# Residue replacements in a minibinder against an anti-sigma factor antagonist

The binder covered a mostly helical surface on an anti-sigma factor antagonist from an Acidobacteriota bacterium. Nonpolar side chains lay across this surface, bordered by a glutamate and several basic residues, including an arginine on a loop. The 74-residue minibinder met it with two helices.

Target sequence: MGSQTMPLEITQRETNGIYLLALKGRLVLGQENGGLLAMTDNLLASGATRIVINLEQVNYVDSAGLGALIEIHRKTKAKGGGLKLCNLGPNLRRALEIARLLPIFETCPTETAAVASF

Starting binder: SPPPSSPEEDREFLEQLLRDLKRAFRFLVRMYRKIEREDPGNDVNREIRKILKKSMRELRRDIRRVIRELRRLQ

This is the structural model for those sequences.
Amino acid sequence: MGSQTMPLEITQRETNGIYLLALKGRLVLGQENGGLLAMTDNLLASGATRIVINLEQVNYVDSAGLGALIEIHRKTKAKGGGLKLCNLGPNLRRALEIARLLPIFETCPTETAAVASF
Amino acid sequence: SPPPSSPEEDREFLEQLLRDLKRAFRFLVRMYRKIEREDPGNDVNREIRKILKKSMRELRRDIRRVIRELRRLQ
Repeated sequence: MGSQTMPLEITQRETNGIYLLALKGRLVLGQENGGLLAMTDNLLASGATRIVINLEQVNYVDSAGLGALIEIHRKTKAKGGGLKLCNLGPNLRRALEIARLLPIFETCPTETAAVASF
Repeated sequence: SPPPSSPEEDREFLEQLLRDLKRAFRFLVRMYRKIEREDPGNDVNREIRKILKKSMRELRRDIRRVIRELRRLQ
């Protein structure tokens, strides 16, 4: 029987100083406290400044999750790097478009495009 | 684009859209206020607030348009 295992799974990779975080599941309240924000804070503390978040396997984002993405954007930019989002599914992209949130984020179609754009 | 529909279906679609737009607007206000309070990185935070303000203005226009269309369907 499941526990709190609905949460976000995060797989970290690195290429040429760019950190690739592949997210799987739901980016919602609670995840920013124990998962994504903690991981990105650790990366920034270790000197990372360039992060790509792959949203291909994210099926839902609430306002807390969007807030976490905005905070990562602010923190990476403040260190001279940046945050790129990639592989937005059509439902998530449509939701961000309706809410007028896309202009906040730098989005790319693929991980390869996001890495290349740094 | 809206689906082809009866006036009742158009009204239900617009009412749901209005709820979604208002929810998004409240989120943008909360984020704007949060970033305003946490202003240690002036240039970055200023750029994000500028984008949020533009998005809030556009959402207010979207909300007004949906309200006008709802009135037309009454």

All structures and binding effects here, however believable, were computed rather than measured. At each step, a script made replacements in the incumbent, the best design so far, and the variant was compared with that incumbent. Replacements always refer to binder residues.

## Step 1: I35R + I51L + E58Q

I35R + I51L + E58Q was strongly disfavored by the calculation. In the incumbent, I35 on helix 1 lay against target R74, while on helix 2, I51 touched target P103 and I104 and E58 formed a salt bridge with target R100. The variant could not be placed reliably. Setting one arginine beside another and neutralizing E58 could both have contributed.

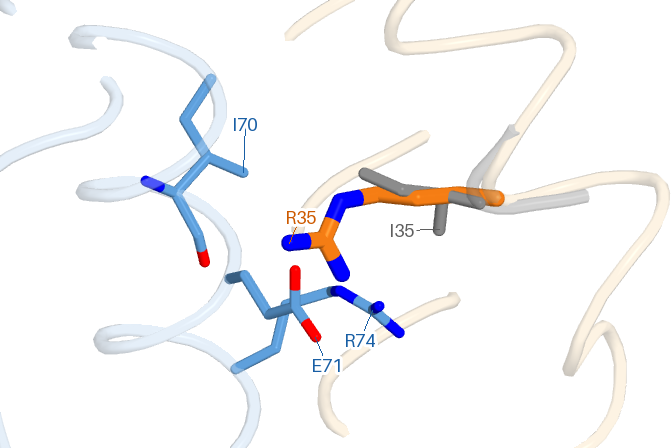
I35R near target I70, E71 and R74, with the variant laid onto the earlier pose (in close-ups, the old side chain is gray, the new one orange and target residues blue). These views use one predicted model apiece and draw its polar contacts as dashes; the text goes by what most predictions agree on, which may be fewer bonds.

## Step 2: L52D + E58Y

The calculation heavily disfavored L52D + E58Y. L52 had rested on target I104, and E58 had paired with target R100. No dependable pose emerged, but putting a carboxylate against a nonpolar side chain was a plausible liability.

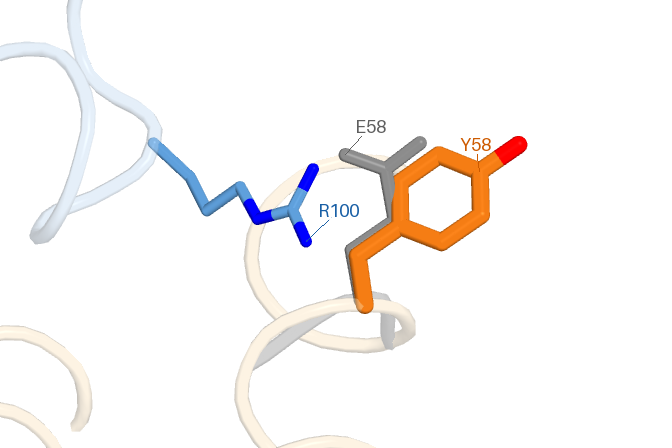
E58Y beside target R100, with the variant laid onto the earlier pose.

## Step 3: A24M + D62Y

With A24M + D62Y, the binder was predicted to bind more weakly. M24 kept alanine's contact with target A99 and reached L66, but binder F27 lost touch with target I70 and L101. Y62 gave up the salt bridge to target R100 and found no lasting partner. Crowding on helix 1 or the lost charge pair could have been responsible.

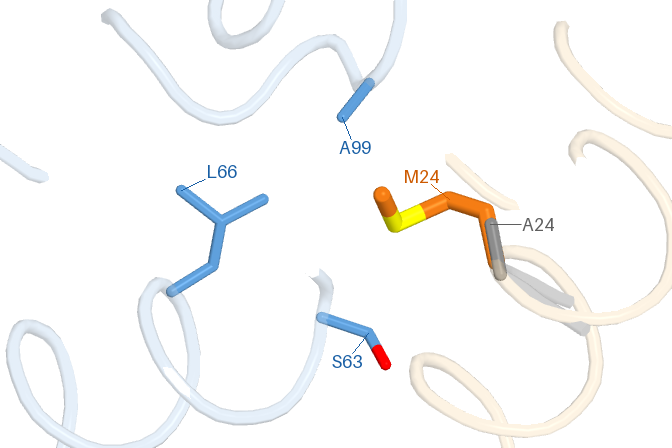
A24M with target S63, L66 and A99, the old binder laid onto the new pose.

## Step 4: M31K + E58Y

M31K + E58Y was predicted to diminish binding sharply. M31 had covered target G67 and I70; lysine kept I70 and added a salt bridge to E71. Y58 still leaned on target R100 but could not pair with its charge. Trading one salt bridge for another hardly explained so large a drop, though a charge beside nonpolar I70 may have been costly.

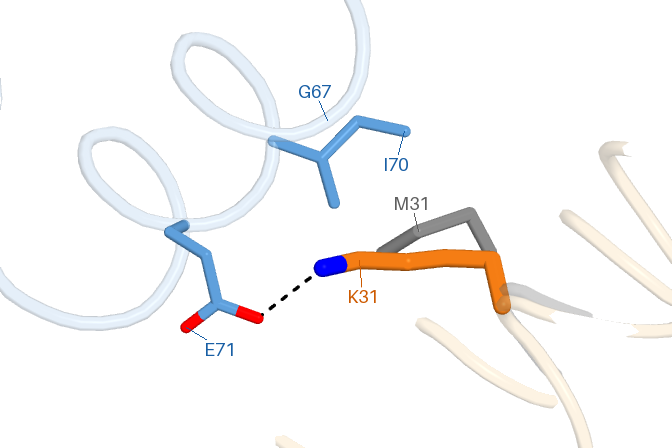
M31K with target G67, I70 and E71.

## Step 5: R30A + E58I + L59F

The calculation disfavored R30A + E58I + L59F. R30 had only grazed target S63, and alanine made no lasting contact. I58 lay on target R100 without a salt bridge, while F59 lay on A99, where leucine had met R100. The hydrogen bond from binder S55 also moved from the backbone of R100 to that of A99. Binder I48 gained contacts as A24 and F27 lost some, suggesting that added bulk by the loop had shifted the binder.

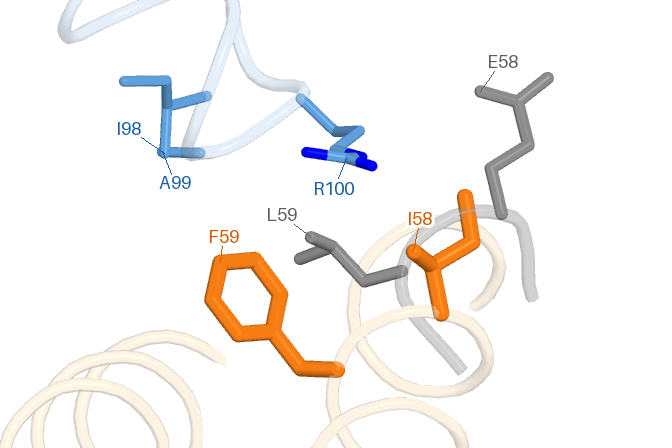
L59F and E58I with target I98, A99 and R100.

## Step 6: L17V + D62P + R65K

The L17V + D62P + R65K variant was predicted to bind far more weakly. Neither residue at position 17 touched the target consistently. K65 no longer held a positive charge near target R100, but P62 only brushed that arginine, where aspartate had formed a salt bridge. Proline also lacks a backbone hydrogen-bond donor and may have disrupted helix 2.

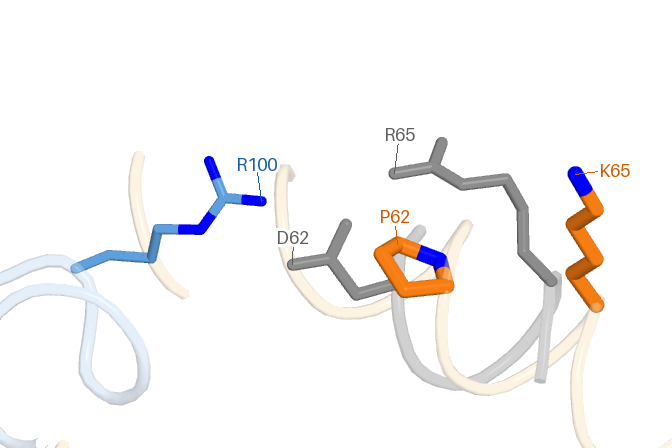
D62P and R65K near target R100.

## Step 7: F27S + N45S

F27S + N45S was predicted to diminish binding greatly. F27 had spread across target S63, L66, G67, I70 and L101, whereas serine reached only S63, with a hydrogen bond. S45 lost asparagine's hydrogen bond to target R74. New polar links from binder R30 to S63 and from binder D39 to R74 apparently could not make up for these losses.

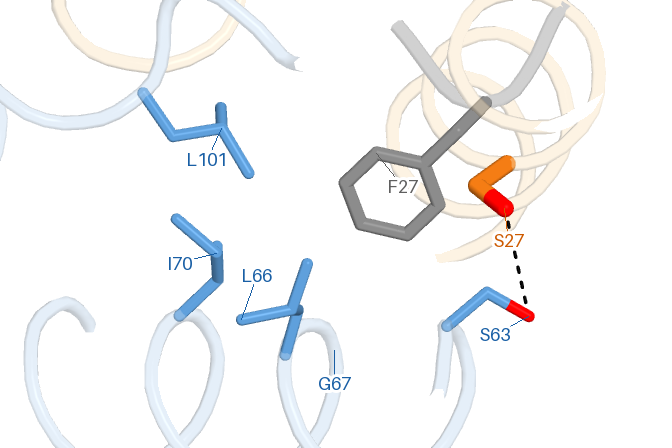
F27S with target S63, L66, G67, I70 and L101.

## Step 8: M31Q + I48L

M31Q + I48L was predicted to boost binding. Q31 stayed on target I70, though not on G67. On helix 2, I48 had touched target H73 and R74, and leucine now spanned R74 and I104. Leucine suits a helix better than isoleucine does and may have fitted this gap better, but the two effects could not be separated. The variant became the incumbent.

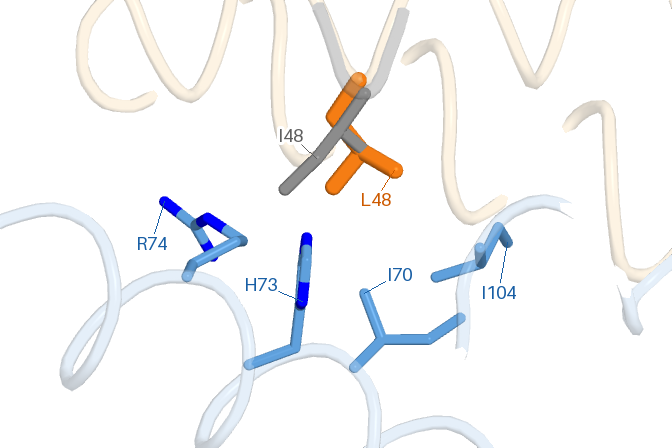
I48L with target I70, H73, R74 and I104.

## Step 9: V44E + L48A + L52F

The calculation strongly disfavored V44E + L48A + L52F. V44 had rested against target R74 and K77, L48 had spanned R74 and I104, and L52 had skimmed I104. The variant had no trustworthy pose. Shortening L48 plausibly left a hollow that neither a nearby acid nor a larger ring could offset.

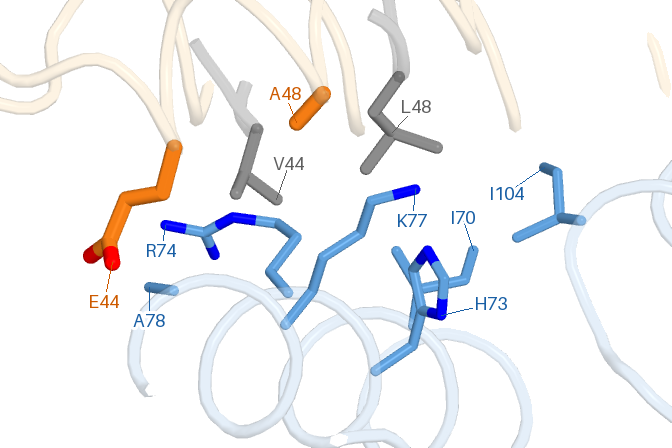
V44E and L48A with target I70, H73, R74, K77, A78 and I104.

## Step 10: F27Q + I51R

Carrying F27Q + I51R, the binder was predicted to bind much more weakly. Q27 hydrogen-bonded to the backbone of target S63 but abandoned L66, G67, I70 and L101. R51 only grazed target P103, where isoleucine had sat, and I104. Binder L52 took over from L48 on I104. As with serine, a polar residue at 27 seemed a poor substitute for nonpolar cover.

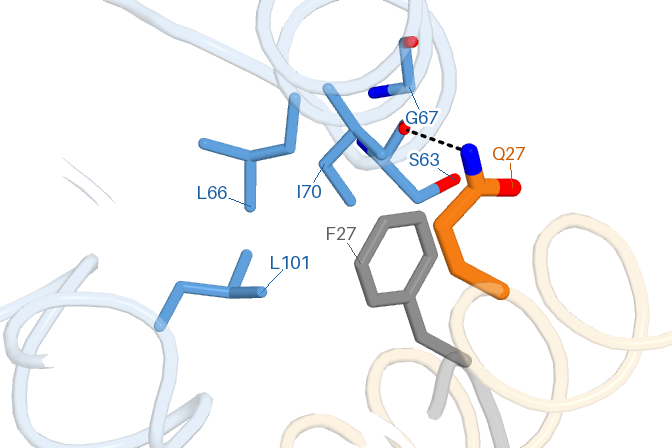
F27Q with target S63, L66, G67, I70 and L101.

## Step 11: A24I + F27L + I35N

A24I + F27L + I35N was heavily disfavored by the calculation. I24 remained on target A99, L27 kept only target L66 and G67, and N35 largely withdrew from target R74. Binder R65 also came near the like charge of target R100. Thinner packing along helix 1 was a possible cause, although no single replacement could be blamed.

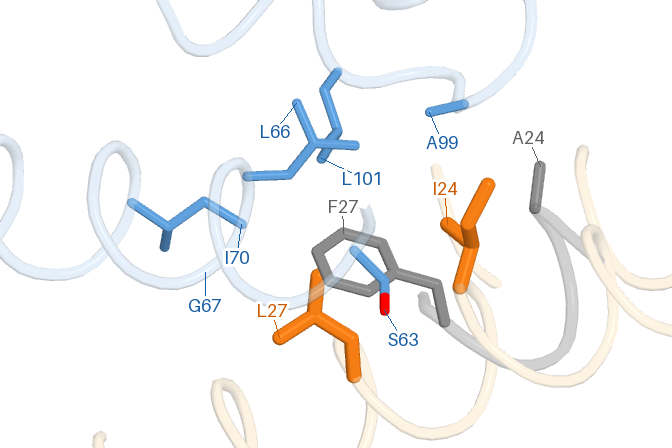
F27L and A24I with target S63, L66, G67, I70, A99 and L101.

## Step 12: I35L + D62E

I35L + D62E left predicted binding about the same, and the incumbent stayed. L35 met target R74 more lightly than isoleucine had, and E62 merely brushed target R100, without the salt bridge. Binder I51 and E58 also lost packing on target P103 and R100, respectively. The contacts did not explain this tolerance, though both replacements preserved their chemical class.

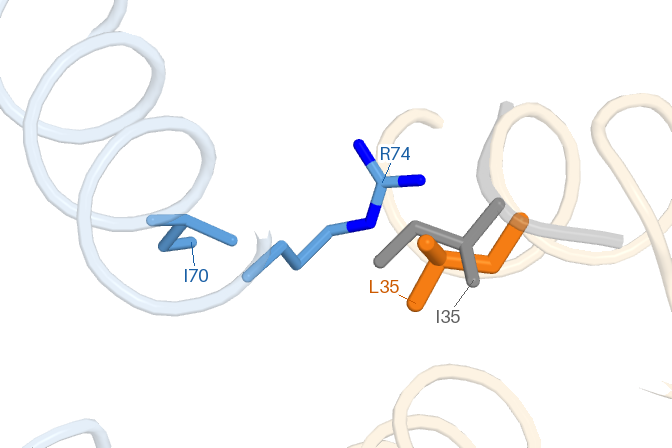
I35L with target I70 and R74.

## Step 13: Q31Y + I35Y

The calculation was essentially indifferent to Q31Y + I35Y, which was not carried forward. Y31 touched target G67, where glutamine had touched I70. Y35 kept target R74, extended over I70 and E71, and hydrogen-bonded to E71. Binder V44 reached target A78, but binder E38 lost its salt bridge to R74, so gains and losses may have canceled.

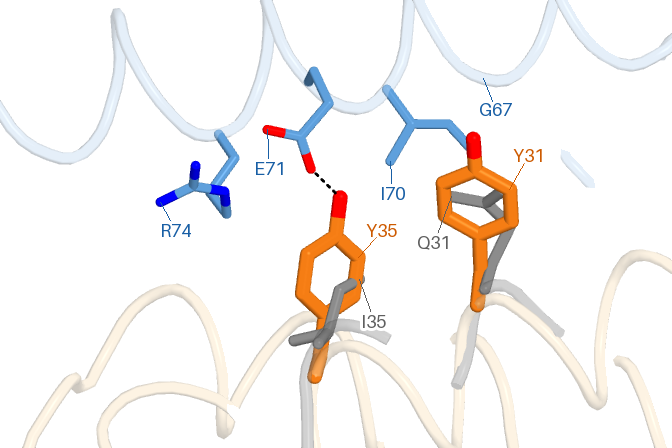
I35Y and Q31Y with target G67, I70, E71 and R74.

## Step 14: F27M + L59V + V66T

The F27M + L59V + V66T variant was predicted to bind more tightly and became the incumbent. M27 lay on target S63 and L66, covering less than phenylalanine. V59 added target A99 to leucine's contact with R100, while binder position 66 stayed off the interface. Binder D20 gained target I98, and I51 left target P103. A flexible methionine and a smaller residue by the loop may have let the helices settle differently, but neither was tested alone.

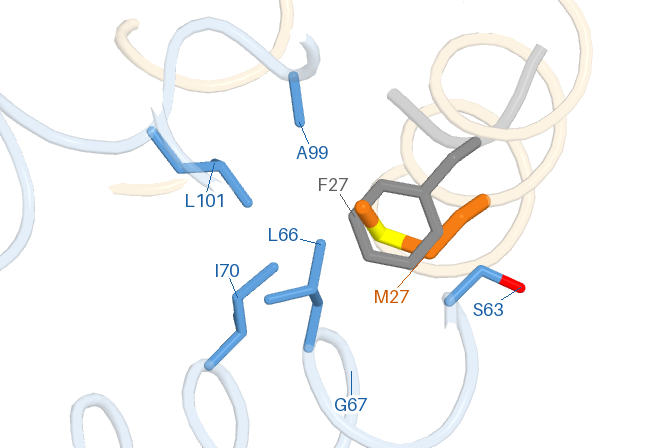
F27M with target S63, L66, G67, I70, A99 and L101.

## Step 15: A24G + Q31F

A24G + Q31F was predicted to diminish binding. F31 added target L66 and L101 to the G67 and I70 contacts that glutamine made in this incumbent, and binder R30 hydrogen-bonded to target S63. G24, however, nearly lost target A99. Removing that methyl group, and perhaps loosening helix 1, may have outweighed the ring's wider reach.

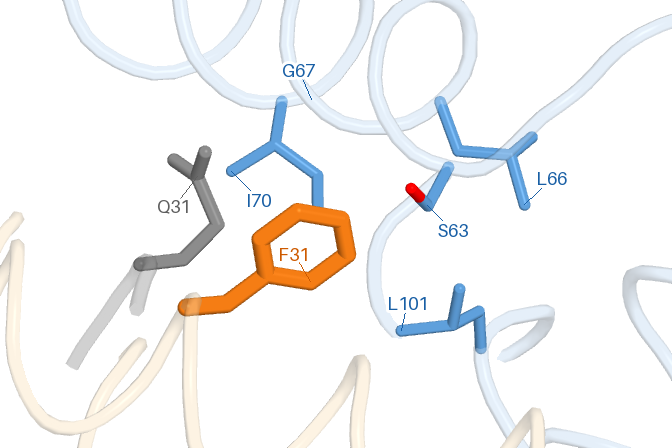
Q31F with target S63, L66, G67, I70 and L101.

## Step 16: K34E + N45Q + D62N

The calculation disfavored K34E + N45Q + D62N by a wide margin. K34 had paired with target E71 and D62 with target R100, while N45 had only skimmed target R74. No reliable pose was found. Reversing one charge and erasing another probably removed attraction at two well-separated parts of the interface.

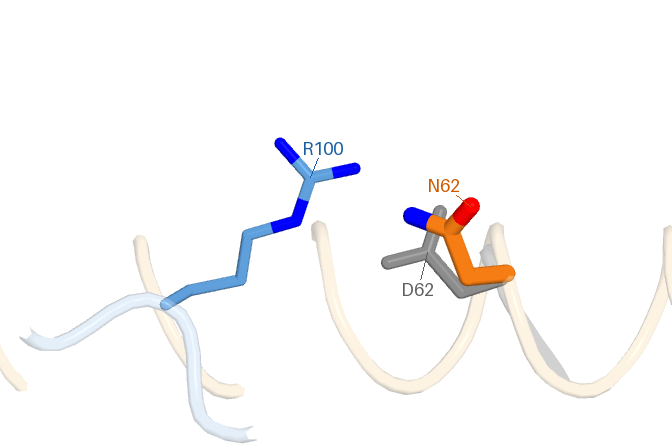
D62N near target R100, with the variant laid onto the earlier pose.

## Step 17: I51A + E58G

I51A + E58G was favored by the calculation and carried into a new incumbent. A51 still touched target I104 despite its smaller size. G58 gave up glutamate's packing and salt bridge with target R100, but its backbone formed a hydrogen bond to that residue. Less bulk may have let helix 2 approach the loop, which the glutamine, tyrosine and isoleucine tried at 58 would not have allowed. Either replacement could have supplied the gain.

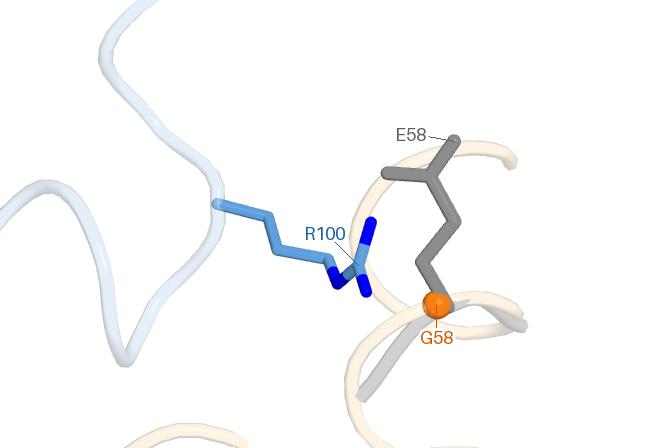
E58G beside target R100.

## Step 18: F13Y + R23A

F13Y + R23A made no clear difference to predicted binding, so the incumbent was retained. Y13 just reached target R94, where phenylalanine had made no lasting contact. Position 23 grazed target S63 as either arginine or alanine. Both positions appeared peripheral.

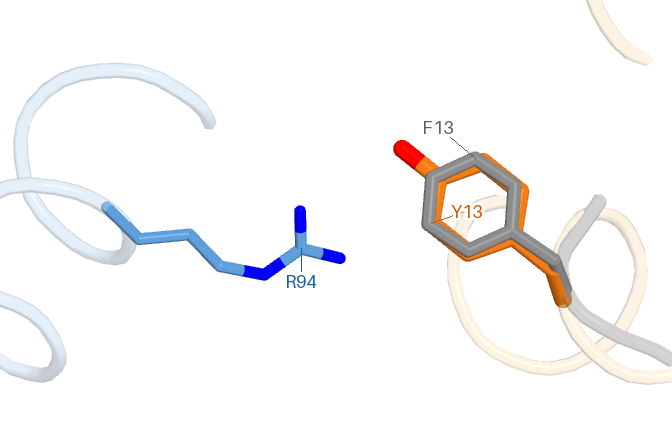
F13Y near target R94.

## What the target wants from a binder

The best design came from step 17 and carried F27M + M31Q + I48L + I51A + E58G + L59V + V66T. It was predicted to bind far more tightly than the starting binder, with a confidently modelled interface.

Final binder: SPPPSSPEEDREFLEQLLRDLKRAFRMLVRQYRKIEREDPGNDVNRELRKALKKSMRGVRRDIRRTIRELRRLQ

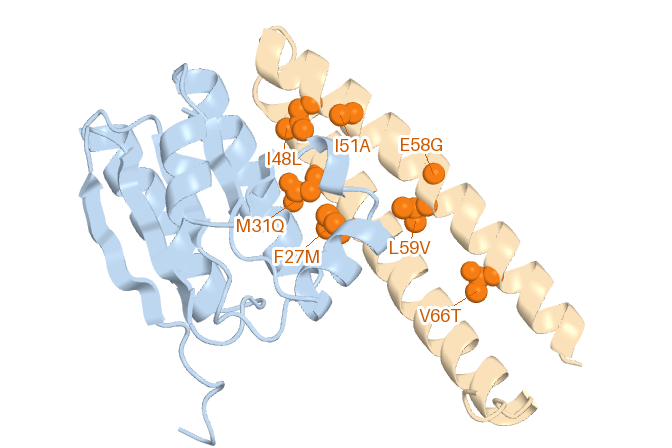
The final complex, with the target pale blue, the binder pale orange and side chains that differ from the start as orange spheres.

Because replacements always came in groups, the preferences at single positions remained inferences. On helix 1, the predictions favored a largely nonpolar face: L17 and L21 on target I98, A24 on A99, M27 on S63, L66 and I70, and L28 on L101. Position 27 seemed to need a long or aromatic nonpolar side chain, since variants with serine, glutamine or leucine fared much worse. No variant replacing A24 improved. Uncharged Q31 suited target G67 and I70, and position 35 accepted isoleucine, leucine or tyrosine beside target R74.

On helix 2, the predictions favored V44 against target K77, L48 across H73, R74 and I104, and L52 on I104. Small residues suited the approach to I104 and the R100 loop: A51, S55 and G58, the last two hydrogen-bonded to R100, with V59 against A99 and R100.

Around this core, the favored design paired binder D20 with target R94, K34 with E71, E38 with R74 and D62 with R100. Glutamate was tolerated at 62, but every variant without an acid there fared worse. The calculations argued against charges at 31, 35 or 52, bulky residues at 58 or 59, proline within helix 2, and reversing the charge at 34. Extra contacts alone did not ensure tighter predicted binding.